# Shaping a minibinder against an archaeal OB fold

The starting design was a 63-residue minibinder with two helices, modelled on an archaeal single-stranded DNA binding protein with an Ssb-like OB fold.

Target: MKVKELREGMRKVNIDGTIKDLSEPKTVNLKSGERAKIVEAKFEDDSGSINLTLWDERGEEVKEGLKVRIENGYVNSFRGELRLNVGKYGKITILEK

Starting binder: MLDYLGLDKYSEEEQLVIMYTFDDFMAQYEGPPLSDLSEKEMQKAVKKLKKMVKKALKKFRNQ

A model of the two together, with the target as the first chain:
């Protein structure tokens, strides 16, 4: 599967690509004692680039320029732009240093 | 689908809460890609998401 093939509402997305433009983490307090953490980036392959959102611990495993595998990701649209997400049911694995 | 919620009316923090809630929604979602839904099916899905968002925002605002 290639980035150019991604469409809004796809789930169980399995795709390989490169991490670019990795952001600093953002944190939001959901309610007393519960927090969510978000890291944003670009996810790029030879077909294109898409916004990437990594939730909680998924954002801690990556660094700029790493080649990674996403398993069970999903695609949404936010402010007219597609975003690939790796949430609590998804997995991101480093393929090469 | 997030665009159906009119996110511009929410604060930056509330938008993050909504996006987090959407992660739970997608984990429960068993249907075809959202882009393939009829307008009627999309509105049903949006109604469910709005209920989840209302609950999550209430908890966020009352912390």
């Amino acid at each position: 599967m290639k980035v150019k093939e991604l469409r809004e509402g796809m789930r169980k997305v399995n795709i390989d690509g490169t991490i670019k433009d990795l952001s600093e983490p953002k944190t939001v307090n959901l309610k007393s004692g519960e927090r969510a953490k978000i890291v944003e980036a670009k996810f790029e392959d030879d077909s294109g680039s898409i916004n990437l959102t990594l939730w909680d611990e998924r954002g801690e495993e990556v660094k700029e320029g790493l080649k990674v595998r996403i398993e069970n990701g999903y695609v949404n649209s936010f402010r007219g732009e597609l975003r690939l997400n790796v949430g609590k049911y998804g997995k991101i694995t480093i393929l090469e240093k | 689908m997030l665009d159906y919620l009119g996110l511009d009316k929410y604060s930056e923090e509330e938008q993050l809460v909504i996006m987090y809630t959407f992660d739970d929604f997608m984990a429960q979602y068993e249907g075809p890609p959202l882009s393939d839904l009829s307008e009627k099916e999309m509105q049903k899905a949006v109604k469910k998401l709005k209920k989840m968002v209302k609950k999550a925002l209430k908890k966020f605002r009352n912390q």

Helix 1 lay across the target's strands, meeting aliphatic side chains and the aromatics W55, Y74 and F78. The following loop ran past target G9 and R11, while the end of helix 2 paired its backbone with target L30. All structures and binding changes here came from a computer model that predicted and rated interfaces, and none was measured.

Each variant edited the parent, meaning the best binder so far. Residues belong to the binder unless marked as the target's.

## The termini and the aliphatic patch

The first variant combined M1→Y and D36→W. M1's backbone had hydrogen-bonded to target E8, and D36 had formed a salt bridge with target R7. It underperformed in silico and had no reliable placement. Trading a charge pair for a bulky ring may have contributed.

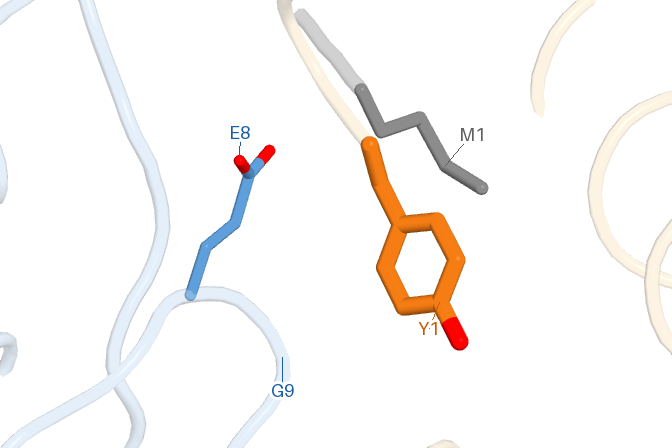
M1→Y beside target E8 and G9, with the old side chain gray, the new one orange and target residues blue. Only one of the repeated predictions is pictured each time, with dashes for its possible hydrogen bonds; the description keeps to bonds found in a majority of the models.

L16→K and Q63→M changed a helix 1 leucine resting on target V28 and I38, and the terminal glutamine against target K31. The modelled interaction got weaker, and the pose became uncertain. A charged lysine probably suited that greasy patch poorly.

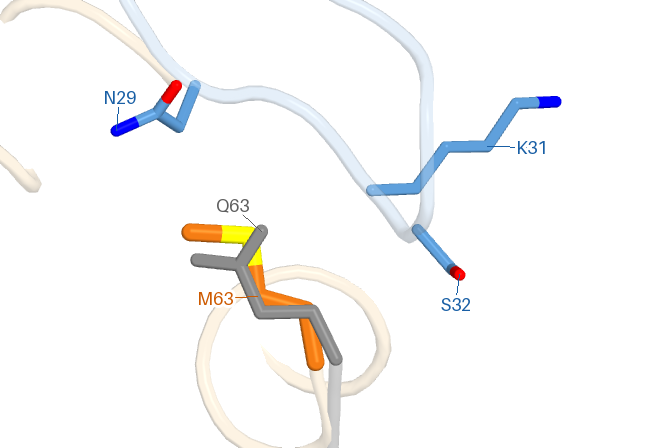
Q63→M near target N29, K31 and S32.

The same leucine was replaced in L16→I, alongside L2→R at a loop contact with target N76. This variant was inferior by the score and could not be placed dependably. Isoleucine is hydrophobic but branches near the backbone, which may have spoiled the fit, though the arginine could also have been responsible.

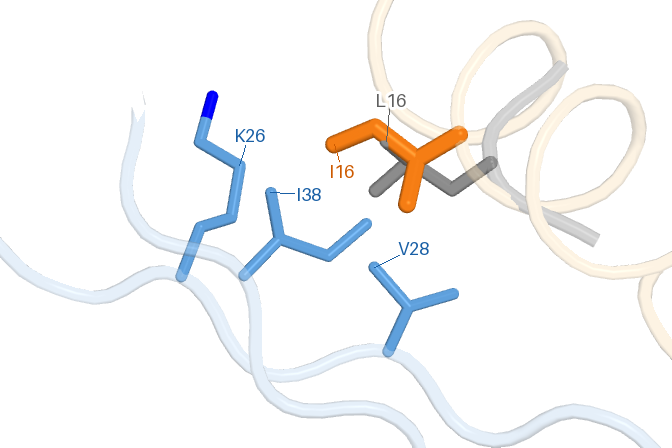
L16→I among target K26, V28 and I38.

## Helix 1 and its flanking loops

Y20→K came with Y29→F. Y20 had lain against target L30, A36 and W55, and the loop backbone at Y29 had hydrogen-bonded to target R11. The pair outperformed the parent in silico and was carried forward. K20 kept the same neighbours, plausibly through its long aliphatic stem. F29 added packing against target R11, which also gained a bond to the G31 backbone. These gains may have outweighed losing the D24 salt bridge to target K88 and the S35 bonds to target E8.

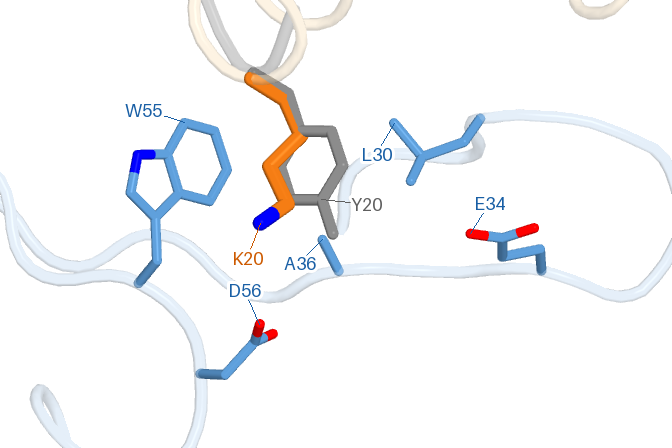
Y20→K with target L30, A36 and W55.

Next, G6→D changed a loop residue with no steady partner, and Q15→S shortened a helix 1 side chain hydrogen-bonded to target R79. The modelled interaction got stronger, making this the parent. S15 retained that bond and met target F78, and the L7 backbone also bonded to target R79. A closer fit there may have helped, although D6, still without a partner, could have acted indirectly.

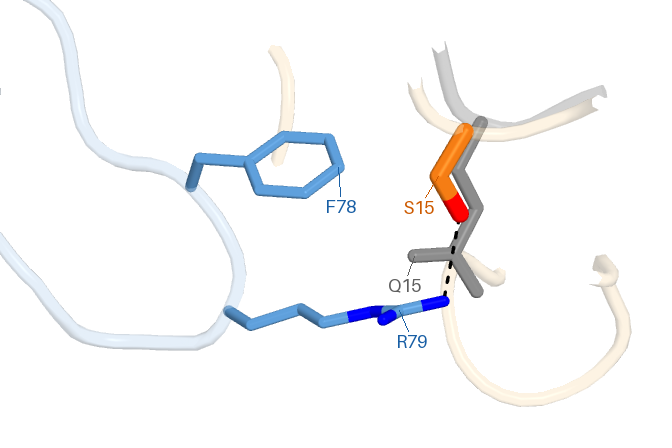
Q15→S beside target F78 and R79.

P33→H and Q63→Y followed. P33 had only grazed target G9 and R11, whereas Q63 had bonded to the backbone of target N29 and touched target K31 and S32. The result was inferior by the score. H33 gained packing and a hydrogen bond at target R11, but Y63 held no lasting contact, suggesting that the terminus lost more than the loop gained.

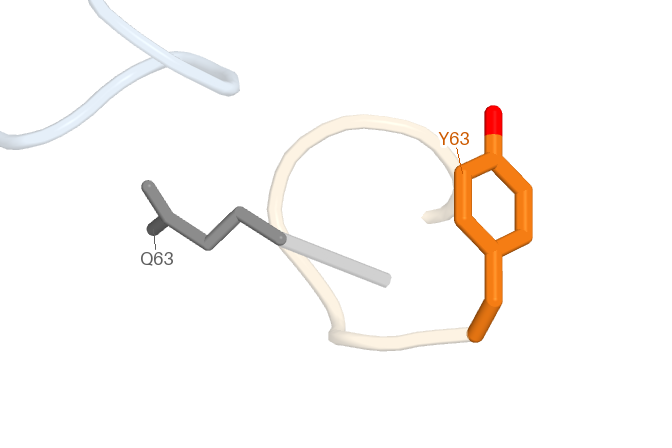
Q63→Y, with the old binder overlaid on the new pose and no target residue near enough to draw.

## The aromatic face and its rim

Helix 1 took E12→Q, F22→H and D23→F together. E12 had paired with target K26, F22 had rested on target Y74 and N76, and D23 had touched target W55 while hydrogen-bonding to target Y74. The modelled interaction got far weaker, leaving no trustworthy pose. Losing the salt bridge, the nonpolar ring or the hydrogen bond could each have mattered.

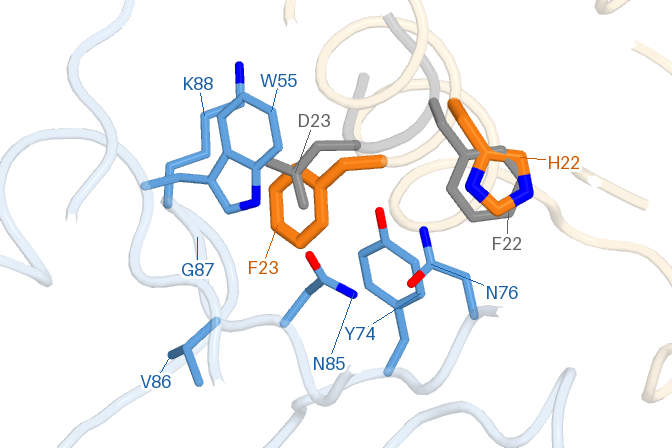
D23→F and F22→H facing target W55, Y74 and N76.

L2→H altered a residue skimming target N76 through F78, and S15→Y replaced the serine against target F78 and R79. This variant underperformed badly in silico, with its placement unresolved. Tyrosine may have been too large for the space at position 15.

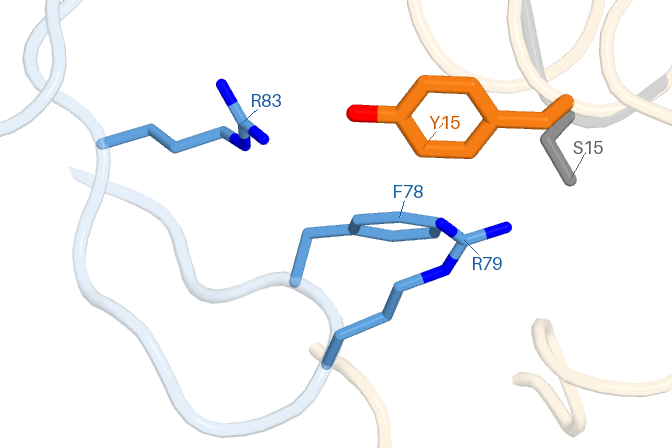
S15→Y near target F78, R79 and R83.

S15→Q, K20→Y and F29→Y restored starting residues. S15 had contacted target F78 and R79, K20 target L30, A36 and W55, and F29 target R11. By the score, the reversion was inferior. Q15 only brushed its partners, Y20 matched the lysine's contacts, and Y29 exchanged packing for a backbone bond. Looser packing was a possible cause, despite salt bridges gained by D8 and D24.

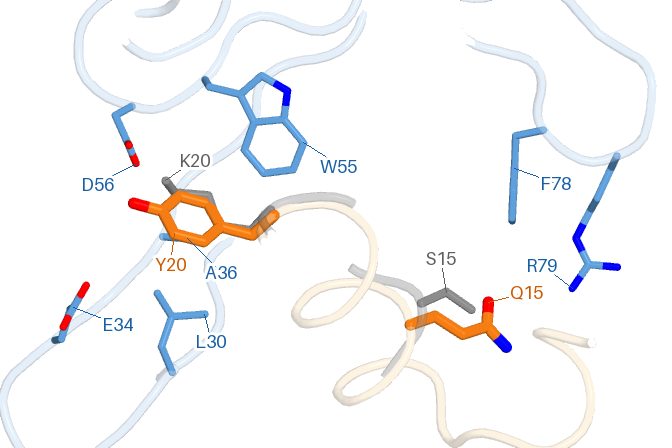
K20→Y and S15→Q with target L30, A36, W55, F78 and R79.

D23→W and M26→L changed neighbours on helix 1 that both touched target Y74, with M26 also reaching target R11. The modelled interaction weakened sharply, and no dependable pose emerged. Tryptophan may have crowded the spot where the small aspartate had hydrogen-bonded.

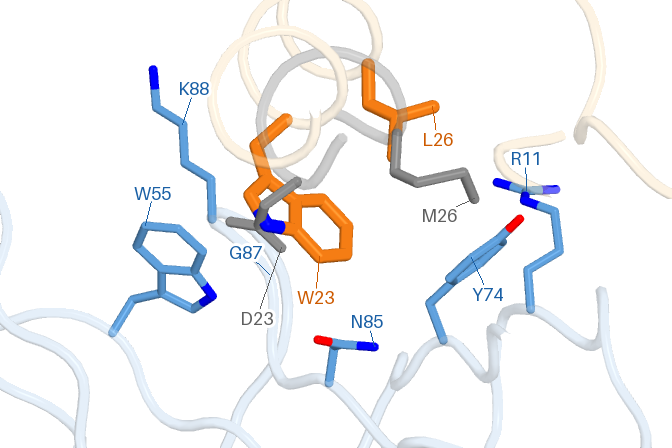
D23→W and M26→L near target R11, W55 and Y74.

Another variant joined S15→T, L16→H and D23→L, at sites facing target F78 and R79, V28 and I38, and W55 and Y74, respectively. It was far inferior by the score and lacked a settled placement. A polar ring on the aliphatic patch and a leucine unable to bond to target Y74 were both plausible liabilities.

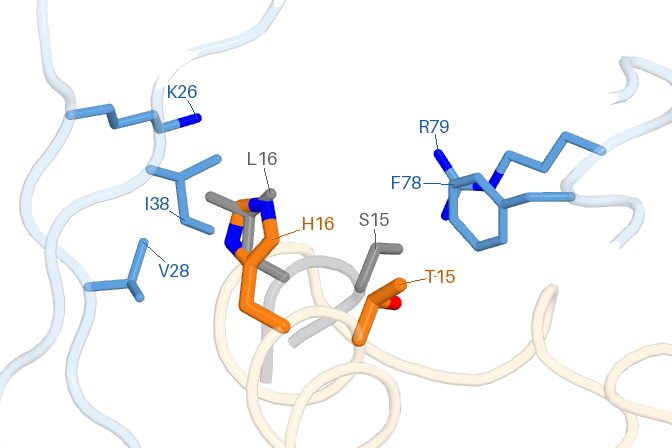
L16→H and S15→T with target V28, I38, F78 and R79.

F22→V and D23→L replaced the adjacent residues on target Y74, while Q63→K changed the terminal contact with target N29, K31 and S32. In silico, this underperformed by a wide margin and gave no clear pose. Valine probably covered less surface than the ring had, and lysine brought positive charge toward target K31.

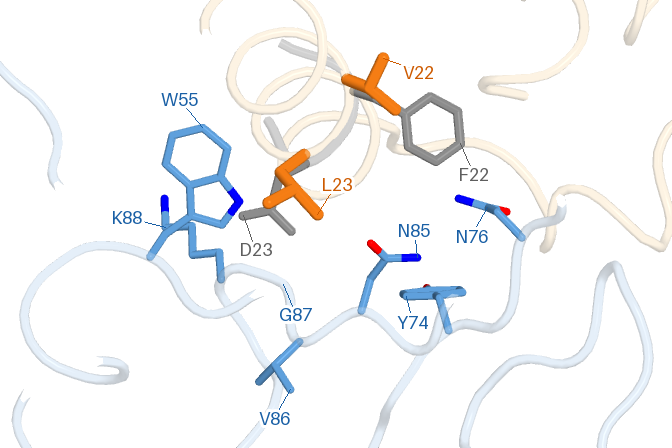
D23→L and F22→V beside target W55, Y74 and N76.

L16→F enlarged the residue on target V28 and I38, and F60→Q changed the helix 2 residue that lay against target N29 and paired with the target L30 backbone. The modelled interaction became much weaker, with the binding geometry undetermined. Crowding at position 16 or lost ring packing at 60 could have been the cause.

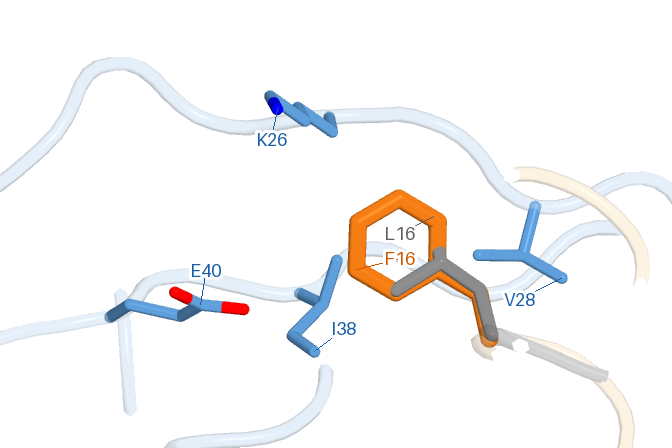
L16→F among target K26, V28, I38 and E40.

L2→K and S35→Q altered glancing loop contacts, near target F78 and G9 respectively, and D23→I replaced the aspartate bonded to target Y74. The variant was greatly inferior by the score and could not be positioned reliably. The missing aspartate was again a suspect, though not separable from the loop edits.

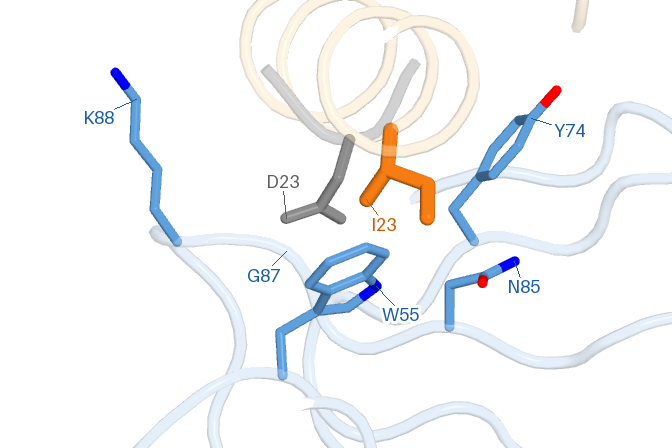
D23→I near target W55, Y74 and N85.

## Both helices and the charged edges

S15→Q, at the contact with target F78 and R79, returned with K59→E in helix 2, where lysine had pressed against the like-charged target K31. This outperformed the parent in silico and replaced it. E59 still lay against target K31, with no salt bridge seen. Q15 made only light contact, while D8 paired with target R79 and M19 reached target W55. Relief of charge repulsion was the likeliest explanation, though it was not isolated.

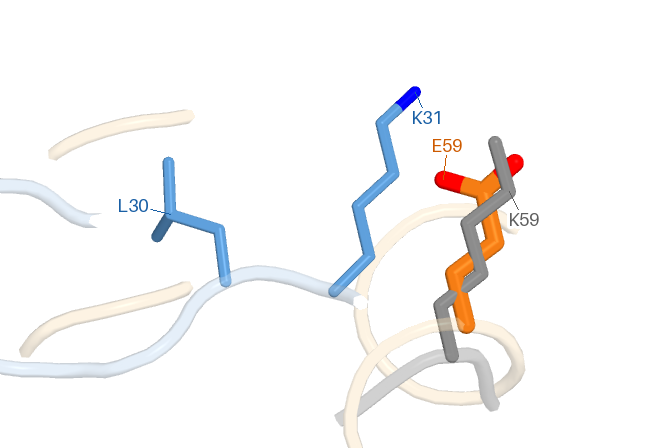
K59→E beside target L30 and K31.

D3→Q removed a negative charge close to target E8, and M19→W enlarged a helix 1 residue nestled among target W55, F78 and R83. The modelled interaction got far weaker. W19 kept those neighbours, Q3 hardly met target E8, and the distant Q63 lost its hold on target N29. The larger ring may have shifted the binder, but the contacts did not explain so large a drop.

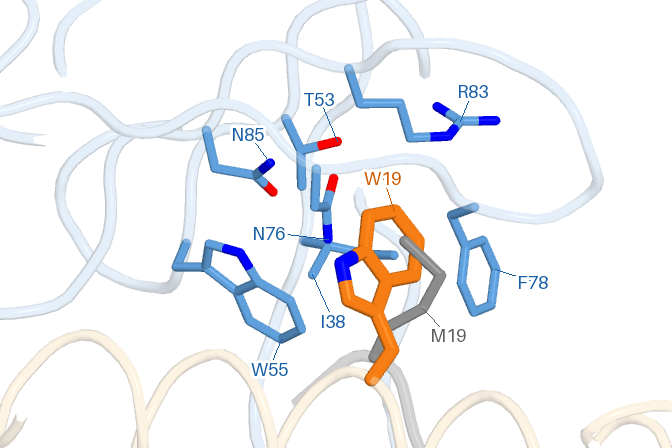
M19→W among target W55, F78 and R83.

F29→Y, P33→A and L49→F changed, in turn, a ring against target R11, a proline brushing target G9 and R11, and a helix 2 residue with no steady target contact. The combination was superior by the score and became the parent. The edited positions kept their contact patterns, and A27 stopped touching target Y89, so the contacts left the gain unexplained.

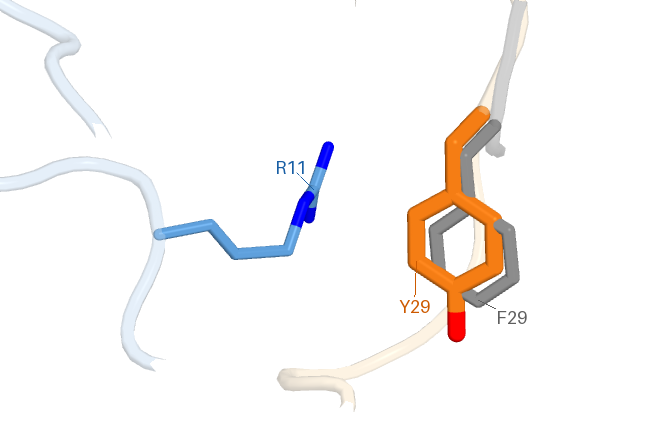
F29→Y beside target R11.

K20→R and D23→I edited the lysine on target L30, A36 and W55 and the aspartate on target W55 and Y74. The variant underperformed in silico. R20 gained a salt bridge to target D56 but left target A36. I23 fitted against target W55, Y74 and N85 without the hydrogen bond, and M19 lost target W55. The new contacts apparently did not repay those losses.

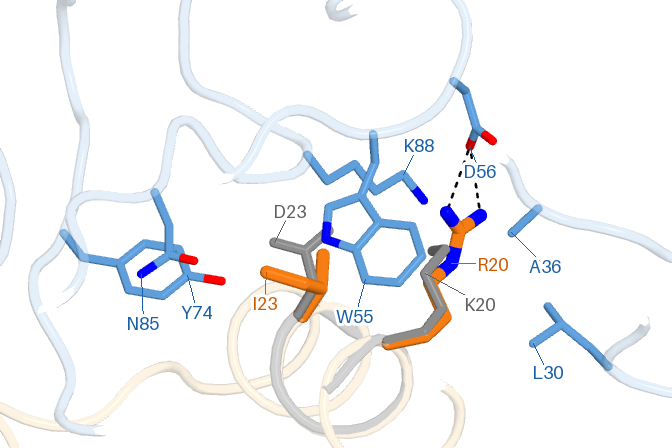
K20→R and D23→I with target L30, W55, D56, Y74 and N85.

## The whole interface

The best design carried G6→D, Y20→K, P33→A, L49→F and K59→E, with Q15 and Y29 restored. It far outperformed the starting binder in silico, and its interface was predicted with confidence.

Final binder: MLDYLDLDKYSEEEQLVIMKTFDDFMAQYEGPALSDLSEKEMQKAVKKFKKMVKKALKEFRNQ

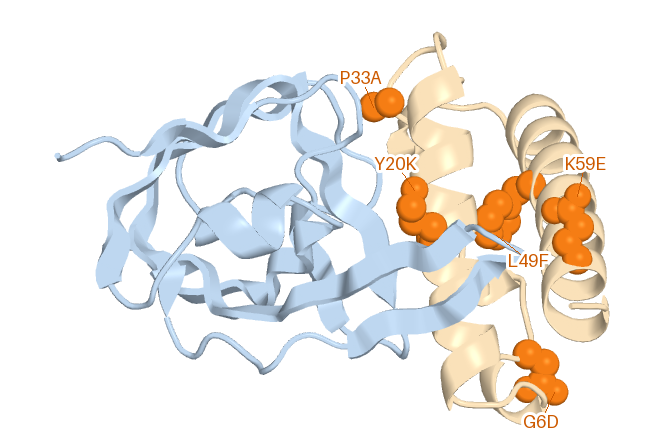
The final complex, with the target pale blue, the binder pale orange and side chains differing from the start as orange spheres.

The predictions favored a helix 1 matched closely to the target's strands: leucine at 16 on target V28 and I38, flexible methionine at 19 between target W55 and F78, lysine at 20 along target L30 and A36, phenylalanine at 22, and aspartate at 23 bonded to target Y74. Around that core, they favored glutamine or serine at 15, either phenylalanine or tyrosine at 29 against target R11, an acid at 59 facing target K31, and F60 and Q63 along the target strand at N29 and L30.

Because edits always came in groups, these preferences were inferences. The changes to avoid, as far as the predictions went, were replacing L16, making position 23 hydrophobic, putting large rings at 15 or 19, and giving up the terminal glutamine.